Researcher: The target is the bacterial S-adenosylmethionine decarboxylase proenzyme: MNDHARTMTAARADAVDAAPREPDGQGQALSLCQEGGLLFAGRHLLIELWGANHLTSEPDIRRILQDAVAACRATLLSIDLHTFSPTHGISGVAVLGESHMSIHTWPEHAYAAVDIFMCGSLDPRKAIPVLKRGFQPKQVQIMEVKRGVMDADALVR

The starting nanobody, numbered sequentially along its chain, is: EVQLVESGGGLVQAGGSLRLSCAASGFTVSDSAVYWYRQAPGKEREWVAAILVIGFTLYADSVKGRFTISRDNSKNTVYLQMNSLKPEDTAVYYCNVQVIEDKGKAKTYWGQGTQVTVSS

Predicted starting complex, target first:
Amino acid sequence: MNDHARTMTAARADAVDAAPREPDGQGQALSLCQEGGLLFAGRHLLIELWGANHLTSEPDIRRILQDAVAACRATLLSIDLHTFSPTHGISGVAVLGESHMSIHTWPEHAYAAVDIFMCGSLDPRKAIPVLKRGFQPKQVQIMEVKRGVMDADALVR
Amino acid sequence: EVQLVESGGGLVQAGGSLRLSCAASGFTVSDSAVYWYRQAPGKEREWVAAILVIGFTLYADSVKGRFTISRDNSKNTVYLQMNSLKPEDTAVYYCNVQVIEDKGKAKTYWGQGTQVTVSS
């Protein structure tokens, strides 16, 4: 098995709190992540960009999202952006091979909400430097949530 | 039509250097992330380096500190400077780009590849 492999023996429930263990990001692989004795489907970042720039430009946002996807080494399938009147706020989604990245901007508050969900072995934190460079926020707040957390006994067999 | 043409490969002694070029036409290299991949005989193609639109450079762990990606916008060309070459760097090297087309769909383009052979 590879370093990220999901091979697993049943663990004693009294040895682990959430009964917690190993996939790669290549297309159709339904691989689970294993970290710290937990099994989970993916990592989800919620990212707050305050005091940000470039919030009304579809070309700028498209370039920043393309770069964020590249930084994570994810496979980009499409980007769809929509500009709203009268604030020229933009909503959009980058659809990835096994995940997504979305953005909503409020130019009137100099604020953008970004979320990145990535399954398998991909690390969405690698997008953070790109988002900071591209949007030039004065303040960044980030929450990471493990999604699809599973009991270690789920892998017995 | 988008085209990528790699050049600069060849035979080099271990410890030596080569500079690969990826000449692009049909799109502007500064408007897209551009990637280098390599494929050794009998192995899967692996990612090597990327240069992002915003100018960030990214490298696979196996080449960090030895390889440098750059671009020259006036020549619409991306380069891969490869220093301290090892026999395990022997591969066909490809450049690659994804271009966003109408309706937001990404389309992937590959060059033909250039052979790098590192002798011990």
């Amino acid at each position: 098995m590879n370093d990220h492999a999901r091979t697993m023996t049943a663990a004693r429930a009294d040895a682990v709190d959430a009964a917690p263990r190993e996939p790669d990001g290549q297309g159709q692989a339904l691989s689970l992540c294993q970290e710290g004795g937990l099994l989970f489907a993916g990592r989800h970042l919620l990212i707050e960009l305050w005091g940000a720039n470039h919030l009304t430009s579809e070309p700028d946002i498209r370039r920043i999202l393309q770069d964020a996807v590249a930084a994570c080494r994810a496979t980009l399938l499409s980007i769809d952006l929509h500009t709203f009147s009268p604030t020229h706020g933009i909503s959009g989604v980058a659809v990835l091979g096994e995940s997504h990245m979305s953005i909503h901007t409020w130019p009137e508050h100099a604020y953008a909400a970004v979320d990145i969900f990535m399954c398998g072995s991909l690390d969405p934190r690698k997008a953070i430097p790109v988002l900071k460079r591209g949007f030039q926020p004065k303040q960044v707040q980030i929450m990471e949530v493990k999604r699809g957390v599973m009991d270690a006994d789920a892998l017995v067999r | 039509e988008v085209q990528l043409v790699e050049s600069g490969g060849g035979l080099v002694q271990a410890g030596g250097s080569l500079r690969l070029s990826c000449a692009a036409s049909g799109f502007t290299v500064s408007d897209s992330a551009v990637y280098w991949y390599r494929q050794a005989p009998g192995k899967e193609r692996e990612w090597v380096a990327a240069i992002l639109v915003i100018g960030f450079t990214l490298y696979a762990d196996s080449v960090k500190g030895r390889f440098t990606i750059s671009r020259d916008n006036s020549k619409n060309t991306v380069y891969l400077q490869m220093n301290s070459l090892k026999p395990e760097d022997t591969a066909v090297y490809y450049c690659n780009v994804q271009v966003i087309e109408d309706k937001g769909k990404a389309k992937t383009y590959w060059g033909q590849g250039t052979q790098v052979t590192v002798s011990s």

Modeller: Every structure and binding outcome here comes from prediction, and none from measurement.

Researcher: What does the binder swap I100V do in the first round?

Modeller: It is predicted to be harmless, with no gain, so the starting design remains the parent sequence, the best so far on which swaps are made. In CDR3, I100 rests against target Q66 and L76. The pose moves, and the shorter valine meets Q66 and I79, apparently an even trade of hydrophobic neighbours.

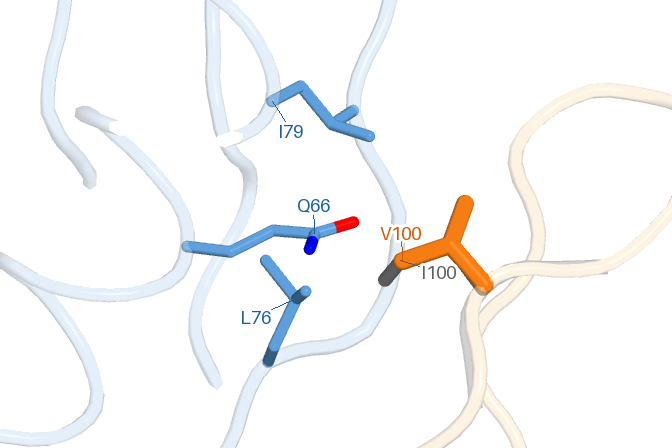
I100V beside target Q66, L76 and I79, with the old side chain gray, the new one orange and target residues blue. Only one of the repeated predictions is pictured each time, with dashes for its possible hydrogen bonds; a bond that most other predictions lack is treated as absent in the text.

Researcher: And the same small side chain in CDR2, with L52V?

Modeller: That is a far poorer predicted binder, so L52 stays. The leucine lies against D67 and A70 on a target helix. Valine is shorter and branches nearer the backbone, so it may fail to fill that space, but the variant cannot be placed reliably enough to tell.

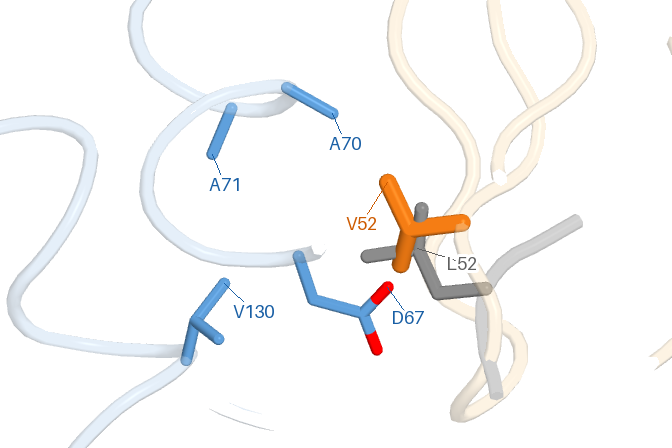
L52V with target D67, A70, A71 and V130.

Researcher: How does K105R in CDR3 fare?

Modeller: It is level with the parent sequence by the score and is not kept. Lysine and arginine both only graze target L77 and S78, so exchanging these positive side chains probably matters little, although the pose moves.

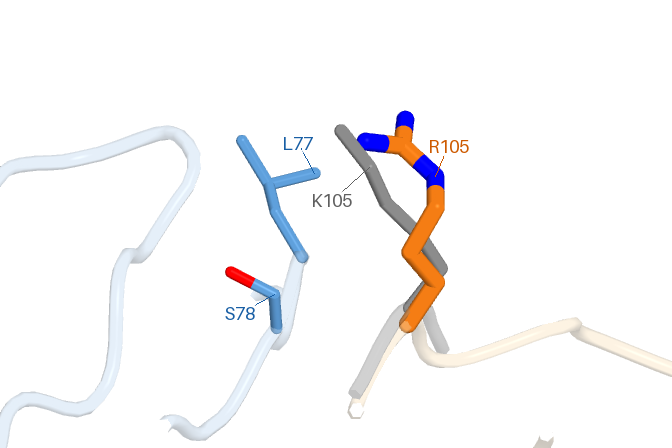
K105R near target L77 and S78.

Researcher: What about L52H+L58Y, both in CDR2?

Modeller: The pair is predicted to be very harmful and is dropped. Binder L52 covers target D67 and A70, and L58 covers A71, whereas the variant has no dependable pose. More polar, rigid rings may suit those small alanines badly, though neither swap can be blamed alone.

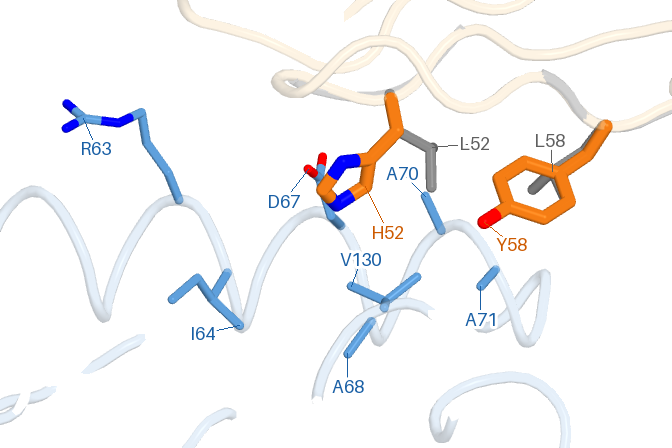
L52H+L58Y laid onto the earlier pose, with target residues including D67, A70 and A71.

Researcher: What comes of I54L+I100V?

Modeller: This is a better predicted binder and becomes the parent sequence. In CDR2, I54 touches target D67, V130 and R133. In the shifted pose, leucine sits against I64 and D67 and retains the backbone hydrogen bond to D67, while binder V100 keeps target Q66 but leaves L76. Since I100V alone makes little difference, the gain probably comes from I54L, whose different branching may fit better against the hydrophobic I64.

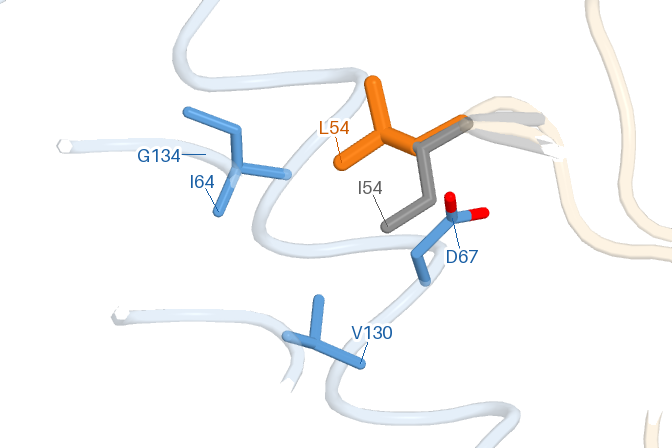
I54L among target I64, D67, V130 and G134.

Researcher: With those two carried forward, what does L58V do?

Modeller: It is inferior by the score, so L58 remains. Leucine reaches target A71, while valine finds no lasting partner. The binder also moves, separating its L52 from target A70 and its F56 from target P129. The longer side chain may help seat the whole CDR2 loop.

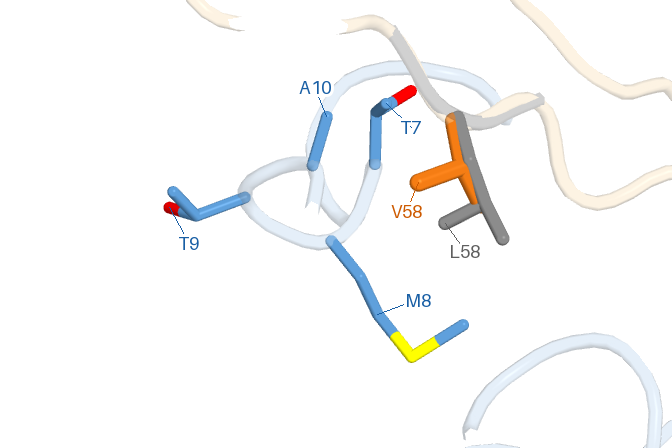
L58V with target T7, M8, T9 and A10.

Researcher: How does the round with G55T+Y109R go?

Modeller: It gives a poorer predicted binder, and neither swap is kept. In CDR2, threonine skims target R133 just as glycine does, and CDR3 position 109 has no stable contact either way. Elsewhere, binder L52 comes off target A70, and L54 no longer lies snugly against D67. Replacing a flexible glycine could distort CDR2, but the added arginine could also be responsible.

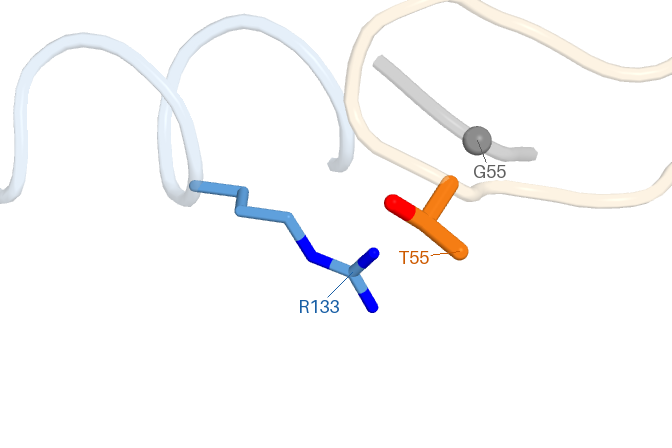
G55T beside target R133.

Researcher: And D31L, in CDR1?

Modeller: By the score it is far inferior, so D31 stays. Aspartate only brushes target Q66, and leucine brushes R63 and Q66 in an altered pose. Such faint contacts do not explain the loss, though a negative charge may be useful near the positive R63.

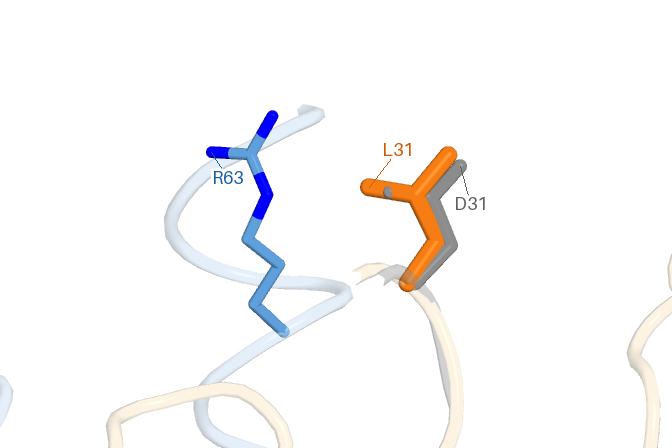
D31L near target R63.

Researcher: What happens with Y109F?

Modeller: Removing the hydroxyl is predicted to be harmless but no help, and the parent sequence stands. The pose moves, yet neither ring at this CDR3 position holds on to the target, which may be why the hydroxyl counts for little.

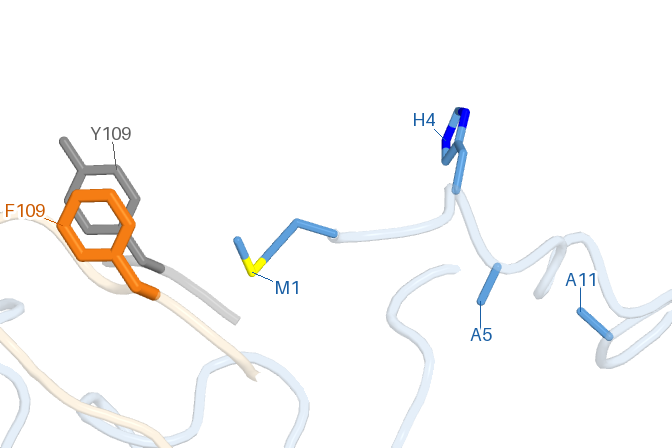
Y109F with target M1, H4, A5 and A11.

Researcher: What about adding two aspartates, S32D+K107D?

Modeller: Together they are predicted to be harmful and are discarded. In CDR1, D32 gains a hydrogen bond to target Q66 where serine has no regular partner, while CDR3 position 107 stays unengaged. The added negative charge or the changed pose may outweigh that bond, but the two effects cannot be assigned to one swap.

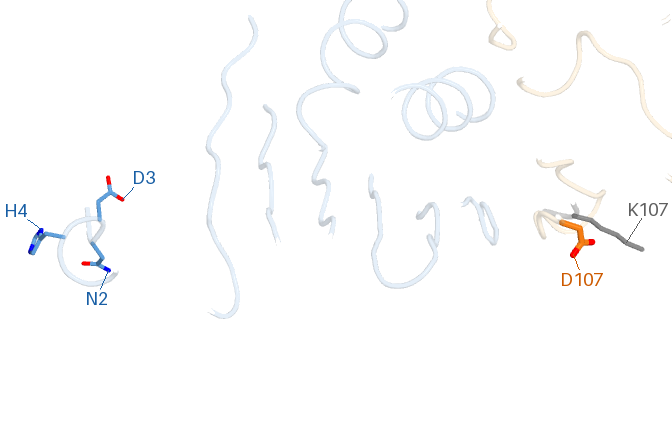
K107D with target N2, D3 and H4.

Researcher: How does Q98N compare?

Modeller: It is about as good a predicted binder as the parent sequence, which keeps Q98. This CDR3 glutamine leans on target L76 and hydrogen-bonds to its backbone. Asparagine, one carbon shorter, hardly reaches L76 in the adjusted pose, suggesting that the bond is dispensable.

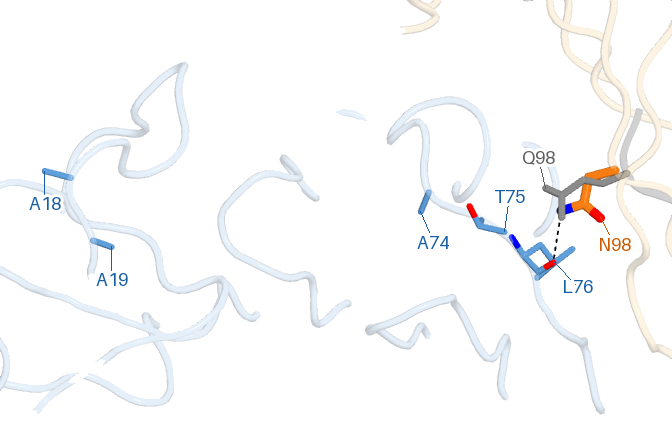
Q98N with target A18, A19, A74, T75 and L76.

Researcher: And K107R?

Modeller: The swap is predicted to be neutral and is not carried forward. Although the pose changes, neither side chain settles on the target, and both are positive, so there seems little to distinguish them.

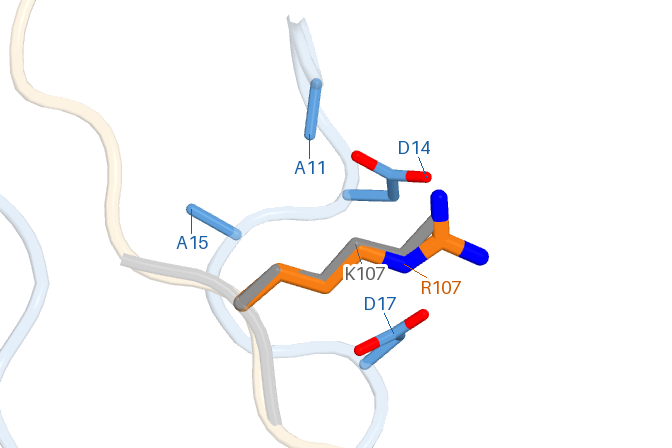
K107R with target A11, D14, A15 and D17.

Researcher: What does T108R do, one position along CDR3?

Modeller: It is superior by the score and joins the parent sequence. Neither threonine nor arginine makes a persistent target contact, so direct contacts do not account for the gain. The pose does move, and longer-range attraction to acidic target residues is one possibility.

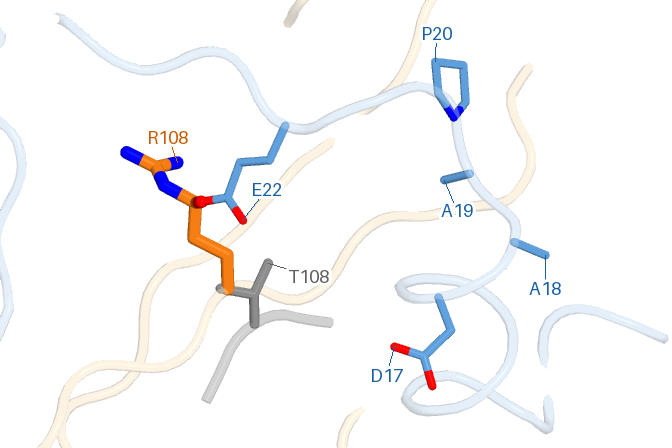
T108R with target D17, A18, A19, P20 and E22.

Researcher: Back in CDR2, what about V53I?

Modeller: This swap is predicted to be helpful, and the parent sequence takes it on. Valine rests on target R63 and D67, with a backbone hydrogen bond to D67. Isoleucine preserves all of that and also reaches Q66. Its extra carbon plausibly covers more of the helix, even though binder V100 loses contact with target R62 as the pose adjusts.

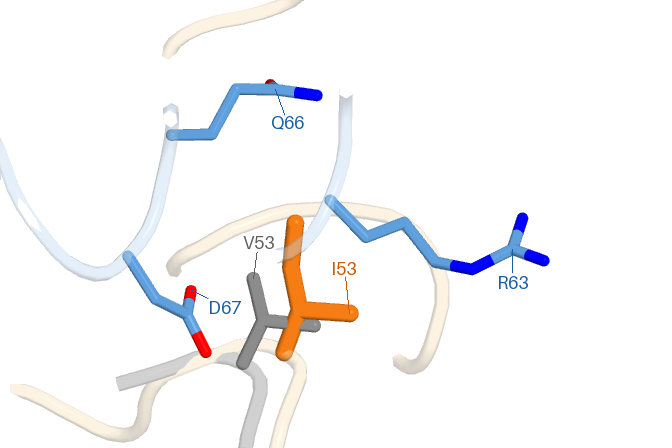
V53I beside target R63, Q66 and D67.

Researcher: How does V100R fare?

Modeller: The result is a much poorer predicted binder, so V100 stays. Valine sits against target Q66, whereas arginine brings its positive charge close to target R62, making repulsion a likely cause. The binder also shifts, and its A106 no longer nestles against target L77. New contacts from binder Y35 to target A70 and from L58 to A71 apparently cannot compensate.

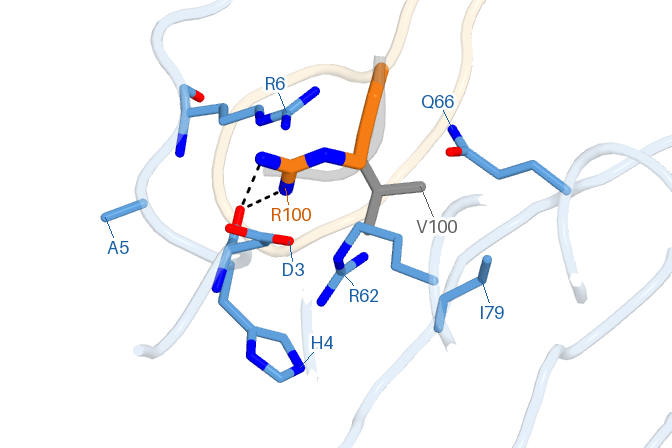
V100R with target residues including R6, R62, Q66 and I79.

Researcher: What is the effect of A106K?

Modeller: It is predicted to be very harmful, and A106 is retained. This CDR3 alanine tucks against target L76 and L77 and makes a backbone-to-backbone hydrogen bond with L77. Lysine loses all of that and merely grazes target D14 in a changed pose. The backbone bond from binder G104 to target I79 also disappears, suggesting that a long, charged side chain stops the loop pairing with the target strand.

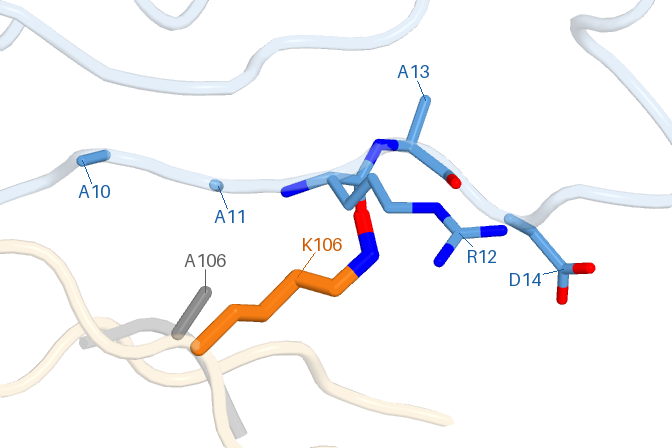
A106K with target A10, A11, R12, A13 and D14.

Researcher: And Y35R, in CDR1?

Modeller: It is neither superior nor inferior by the score, so Y35 remains. Both side chains have only glancing contact with target A70. As the pose moves, binder L58 gains target A71 while L52 loses A70, changes that may roughly cancel.

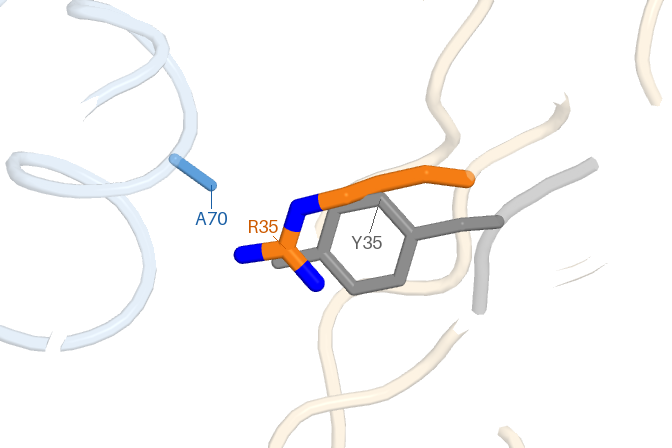
Y35R near target A70.

Researcher: Which design is best overall?

Modeller: The one carrying V53I+I54L+I100V+T108R is a far better predicted binder than the start, with a confidently modelled interface. Its sequence is: EVQLVESGGGLVQAGGSLRLSCAASGFTVSDSAVYWYRQAPGKEREWVAAILILGFTLYADSVKGRFTISRDNSKNTVYLQMNSLKPEDTAVYYCNVQVVEDKGKAKRYWGQGTQVTVSS

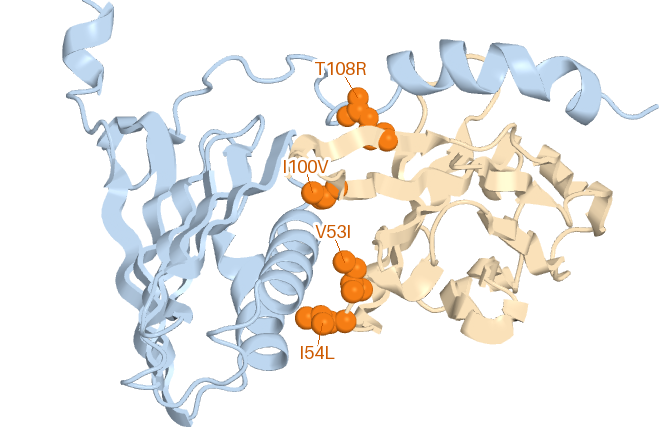
The whole final complex, with the target pale blue, the binder pale orange and the side chains changed by V53I+I54L+I100V+T108R as orange spheres.

Researcher: What does this target want from a binder?

Modeller: The predictions favor a hydrophobic CDR2 fitted closely to the target's helices. Binder L52 covers target D67, A70 and A71, and I53 spans R63, Q66 and D67. Binder L54 meets target I64 and D67, with backbone hydrogen bonds to D67 and R133, while the aromatic F56 lies on P129, V130 and R133. Shape seems to matter, with leucine preferred at 52 and 58, isoleucine at 53, and probably leucine at 54.

They also favor small CDR3 residues along the target strand, where binder G104 and A106 pair with the backbone of I79 and L77. Position 100 suits valine or isoleucine against target Q66, and 98 accepts glutamine or asparagine. From the framework, W47 meets target R73, and W110 rests on P20 and hydrogen-bonds to the backbone of V16. Binder D31 and R108 are favored for reasons the contacts leave open.

The predictions argue against shortening binder L52 or L58 to valine, replacing D31 with leucine, placing a positive charge at 100 beside target R62, or putting a long, charged side chain at 106.